User: The target is a YCII-related domain-containing protein from Sordariomycetes.

Target sequence: MATAPRSYEFVLVIPDKPGPEVRAKRLEVRPYHFSDMNPSLKDGWLKMGGGLLNEIPEDDNDANTYDFAGSIMVLVAESKEDAINKIKDDIYVRAGVWDLEKAQVYPFKKGFRFP

Starting minibinder: DELELVSDRVLPDGRRRYVFRHGGRVFRAVAERASDPKRPAVLADLYAEDGRSWQVGAAVPADAPDPEAELEAAFRDIVAFTIENR

Reply: All structures and effects on binding discussed here are computed estimates, and none has been tested experimentally.

User: In the first round, what do the binder mutations A34→I and A58→I do?

Reply: The calculation strongly disfavors the pair. Strand position 34 still rests against target P31, and strand position 58 still only grazes target S35 and N38. Elsewhere, binder D36 gains a hydrogen bond to target Y32, binder R39 a salt bridge with target D36, and binder A59 a contact with Y32. These gains do not explain the loss, and neither mutation can be blamed individually. The starting design remains the running best.

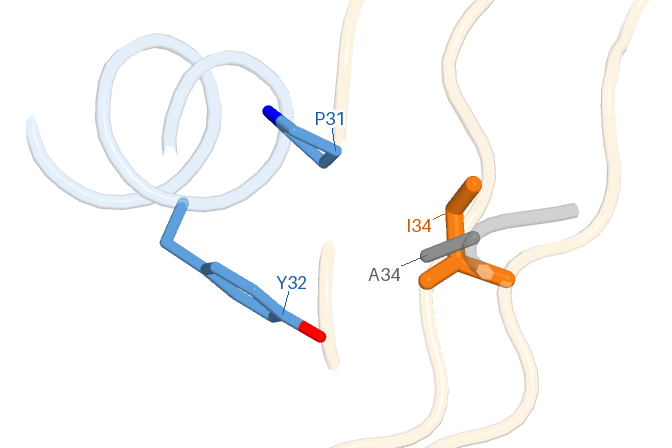
A34→I near target P31 and Y32, with the old side chain gray, the new one orange and target residues blue. Each close-up shows one of several predicted models, with close polar atoms joined by dashes; a bond that most other predictions lack is treated as absent in the text.

User: What about D36→T in the binder?

Reply: It is strongly disfavored. This loop aspartate only brushes target Y32, yet with threonine the binder cannot be placed reliably. So light a contact hardly explains that, though the aspartate may help shape its loop.

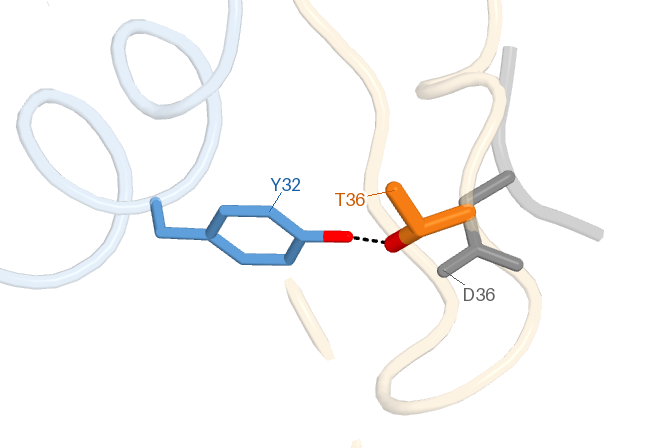
D36→T beside target Y32.

User: How does A41→P fare?

Reply: The calculation strongly disfavors it. The alanine sits in a binder strand against target Y32, and proline leaves the binding arrangement uncertain. Proline lacks a backbone NH and restricts backbone angles, so it may distort the strand.

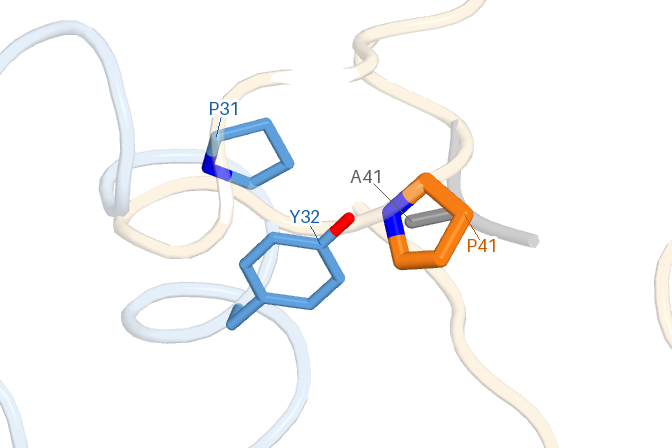
A41→P laid onto the earlier design's pose, with target P31 and Y32.

User: And R39→K?

Reply: This mutation is strongly disfavored too. Both residues at this binder loop position lie against target Y32 and hydrogen-bond to it through the backbone, so the contacts do not account for the difference. Arginine's flat guanidinium group may suit the aromatic ring better, since keeping the positive charge is not enough.

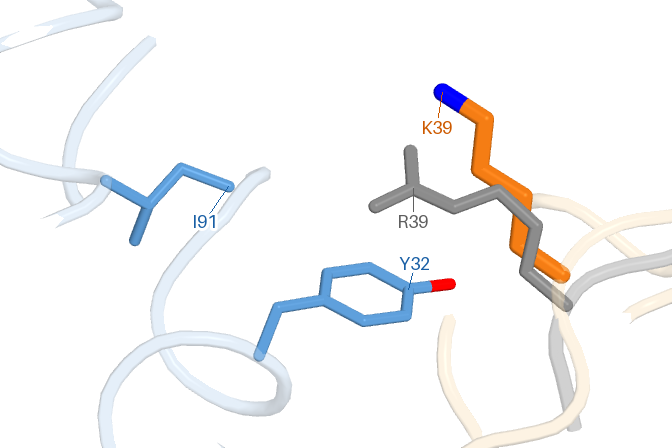
R39→K with target Y32 and I91.

User: What happens with R15→Y?

Reply: The calculation strongly disfavors tyrosine here. The arginine, on a binder strand, just reaches target N61 in a loop, whereas tyrosine makes no consistent contact. A long, flexible polar side chain may suit that loop better, although the original touch is too faint to explain the size of the loss.

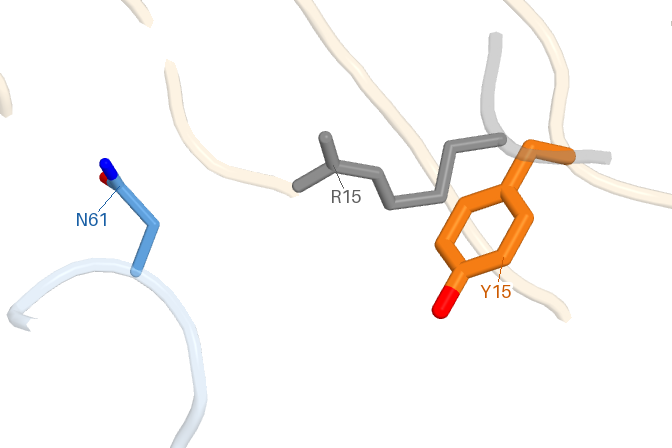
R15→Y near target N61.

User: What does G57→V do?

Reply: It is strongly disfavored. This glycine in a binder strand makes a backbone hydrogen bond with target N38, and with valine no dependable complex emerges. The strand probably runs so close to the target helix that a side chain has little room.

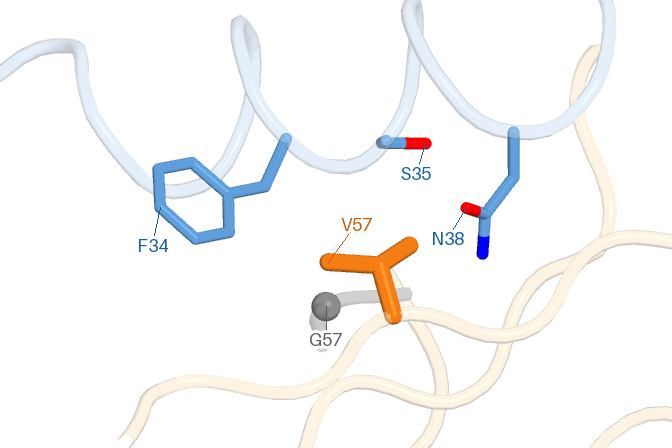
G57→V with target F34, S35 and N38.

User: How about R39→H together with D77→Y?

Reply: Together they are strongly disfavored, and the binder's placement becomes uncertain. One mutation removes the arginine lying against target Y32, and the other removes the helix aspartate that forms a salt bridge with target K42. Either could matter, and this round cannot separate them.

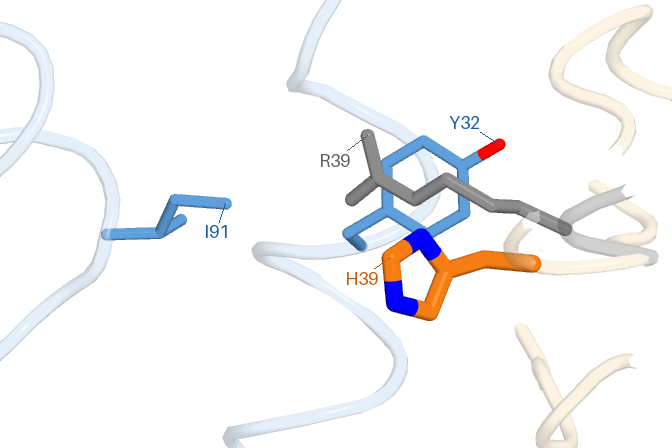
R39→H laid onto the earlier design's pose, with target Y32 and I91.

User: What is the result of I78→Q?

Reply: The calculation strongly disfavors it. Isoleucine in the binder helix leans on target N38. Glutamine keeps that contact and adds a hydrogen bond to N38, while binder A34 picks up a contact with target Y32. The new bond may not repay the cost of burying a polar amide and losing isoleucine's nonpolar fit.

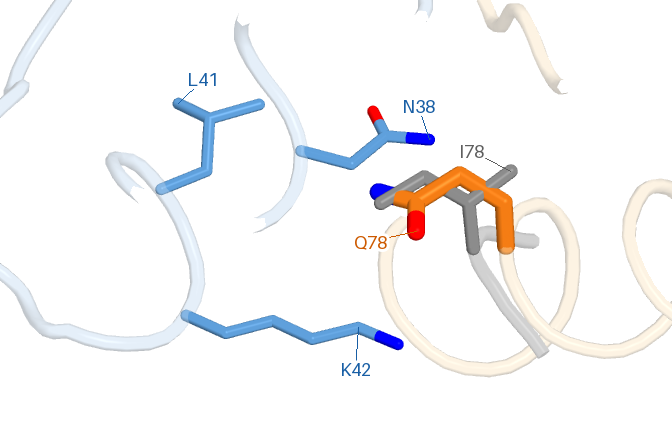
I78→Q with target N38, L41 and K42.

User: And I78→Y?

Reply: Tyrosine is also strongly disfavored. Where isoleucine sat against target N38, the variant gives no trustworthy arrangement. The ring may be too large for the space between the binder and target helices.

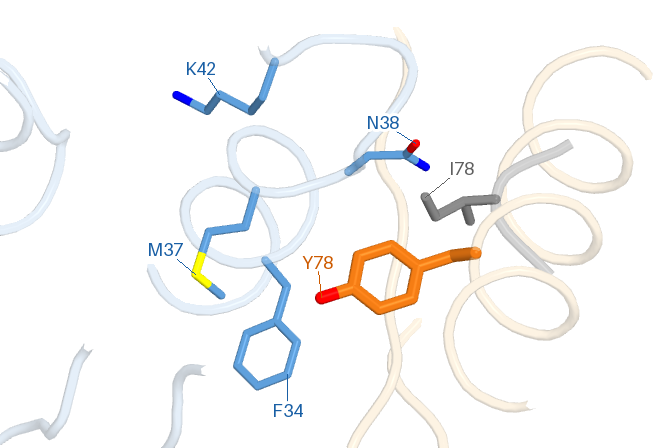
I78→Y with target F34, M37, N38 and K42.

User: What do Q55→P and G57→A do together?

Reply: The pair is strongly disfavored, with no reliable fit to the target. Binder Q55 hydrogen-bonds to target R30 and rests on F34. Proline cannot make that side-chain bond and may disrupt the strand, while alanine adds a methyl group where G57 approaches target N38. Crowding would agree with the valine result, but neither mutation is isolated here.

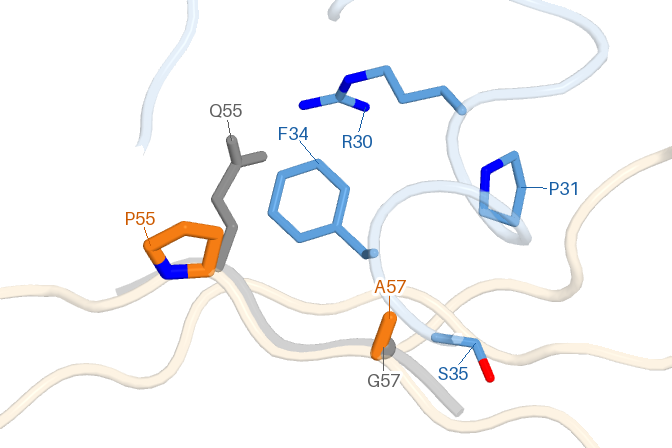
G57→A and Q55→P laid onto the earlier design's pose, with target R30, P31, F34 and S35.

User: What about Y47→L?

Reply: The calculation is essentially indifferent to it. This tyrosine on a binder strand only skims target N61, and leucine has no lasting target contact, so the ring appears to contribute little. The mutation is not carried forward, and the starting design is still the running best.

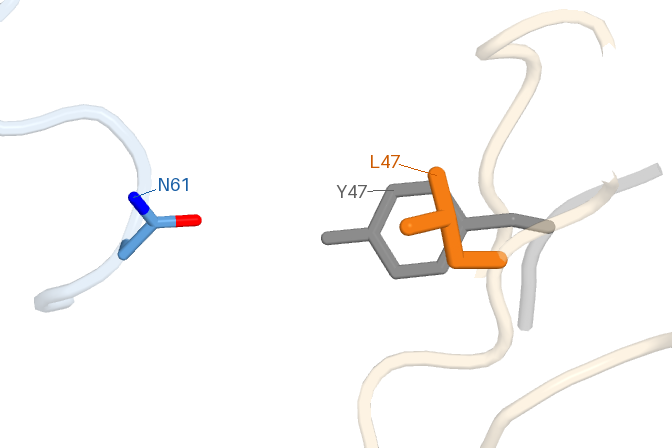
Y47→L near target N61.

User: How does A34→N do?

Reply: It is strongly disfavored. Alanine's methyl group meets the ring of target P31, and with asparagine the model cannot settle on a placement. A tight space that suits a small side chain would fit both this result and the round containing A34→I.

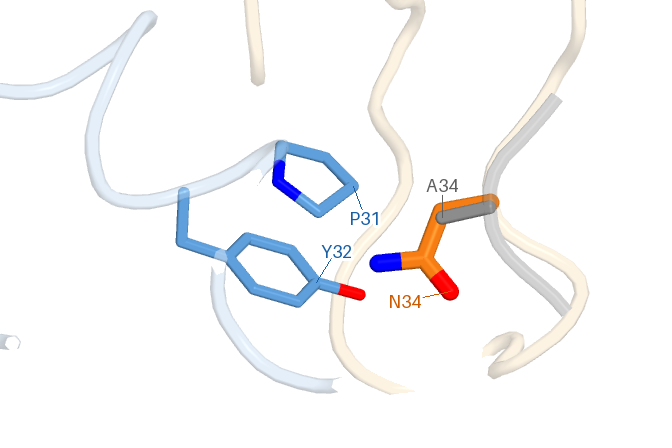
A34→N laid onto the earlier design's pose, with target P31 and Y32.

User: What happens with I78→L?

Reply: The calculation strongly disfavors it, and the binder's position becomes unclear. Leucine matches isoleucine in size and nonpolar character but branches farther from the backbone. Taken with glutamine and tyrosine, this suggests that the fit against target N38 depends on isoleucine's particular shape.

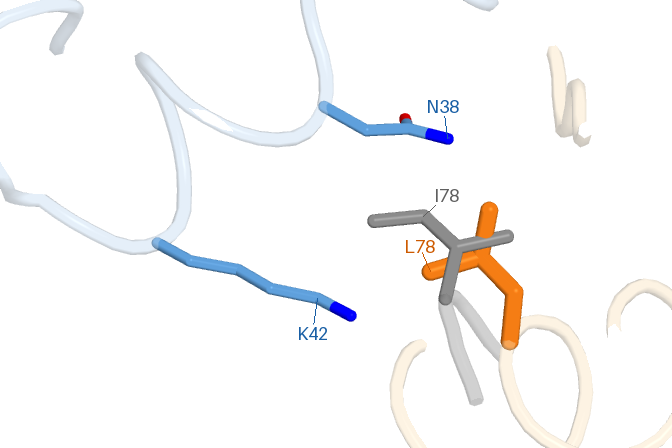
I78→L with target N38 and K42.

User: And L43→R?

Reply: Arginine is strongly disfavored there. The leucine, on a binder strand, nestles against target R30 and F34, and the variant yields no convincing complex. It probably spoils a nonpolar contact while bringing a positive charge close to that of R30.

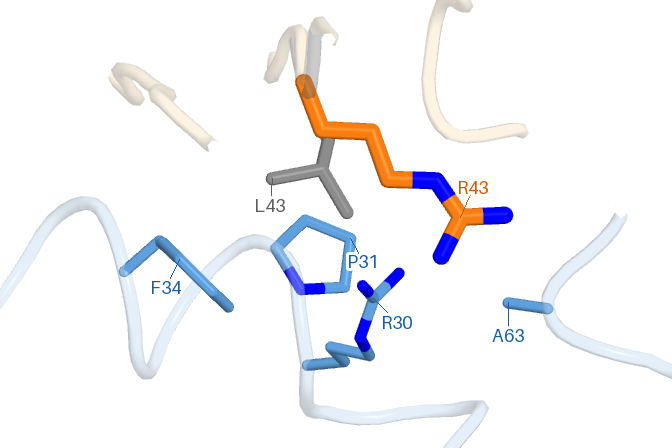
L43→R laid onto the earlier design's pose, with target R30, P31, F34 and A63.

User: What does F81→H do?

Reply: The calculation strongly disfavors this mutation. Phenylalanine in the binder helix covers target L41 and K42, whereas histidine leaves the docking uncertain. Its smaller, more polar ring is probably a poor partner for leucine and the hydrocarbon stretch of lysine.

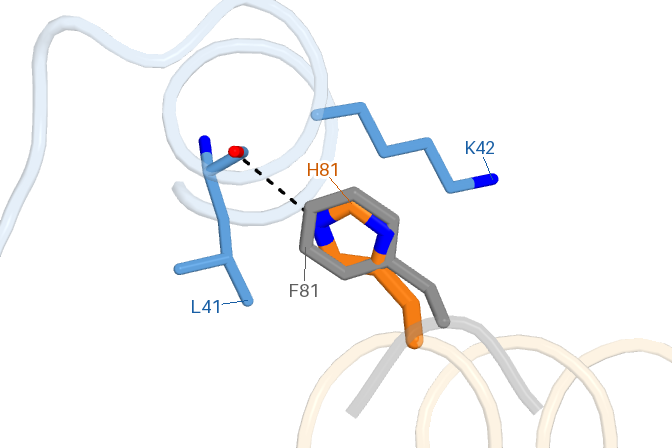
F81→H with target L41 and K42.

User: How about Q55→E together with A58→V?

Reply: This pair is favored by the calculation. At binder position 55, the hydrogen bond to target R30 becomes a salt bridge, and the contact with F34 remains. V58, like the alanine, only grazes target S35 and N38, while binder A59 gains a contact with target Y32. Charge pairing is a plausible reason for the predicted gain, but neither mutation is tested alone. Both are carried forward in the new running best.

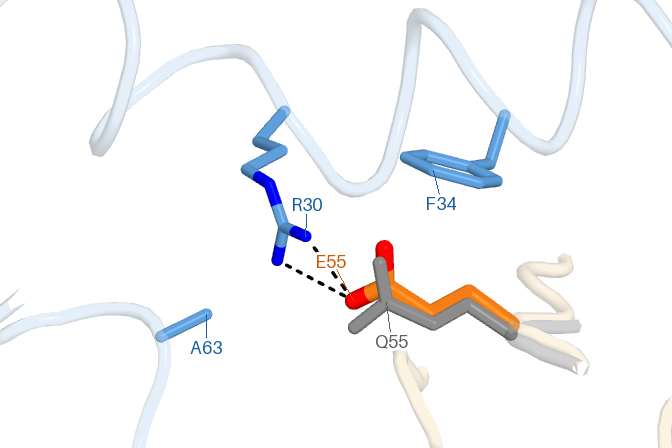
Q55→E with target R30, F34 and A63.

User: What is the result of F81→W?

Reply: The calculation favors it over the running best, and it is kept. Tryptophan lies against target L41 and K42, just as phenylalanine did. Its broader ring probably covers more of their nonpolar surface, which also fits the loss seen with the smaller, polar histidine.

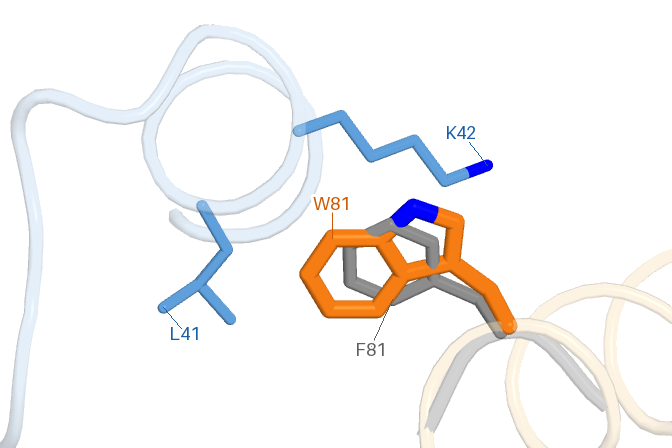
F81→W with target L41 and K42.

User: Which design is best overall, and what does this target want from a binder?

Reply: The best design carries Q55→E, A58→V and F81→W. The calculation strongly favors it over the start and models its interface with confidence.

Final sequence: DELELVSDRVLPDGRRRYVFRHGGRVFRAVAERASDPKRPAVLADLYAEDGRSWEVGVAVPADAPDPEAELEAAFRDIVAWTIENR

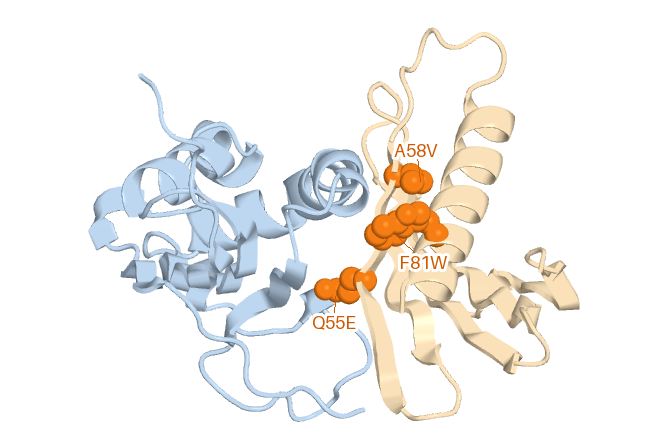
The whole final complex, with the target pale blue, the binder pale orange and side chains that differ from the start as orange spheres.

The predictions favor a close fit along the target's helical surface from R30 to K42. On the binder's strands, that means small alanines at 34 and 41 near target P31 and Y32, and nonpolar L43 against R30, P31 and F34. Binder G57 and A59 make backbone hydrogen bonds with target N38 and S35, and position 57 appears to need glycine. Glutamate at 55 pairs with target R30, though its benefit is seen only alongside V58.

In the binder helix, the predictions favor isoleucine at 78 against target N38 and a large aromatic at 81 over L41 and K42, with tryptophan the best of those tried. Binder D77 pairs with K42, but its contribution is not isolated. Around the edges, the results favor keeping binder D36 and R39 near target Y32, and R15, which in the final model hydrogen-bonds to the backbone of target N61. Position 47 tolerates leucine.

The predictions argue against proline in the contacting strands, added bulk at 34 or 57, positive charge at 43 and a small polar ring at 81. Even the similar residues lysine at 39 and leucine at 78 are disfavored, and an added hydrogen bond does not by itself mean stronger predicted binding.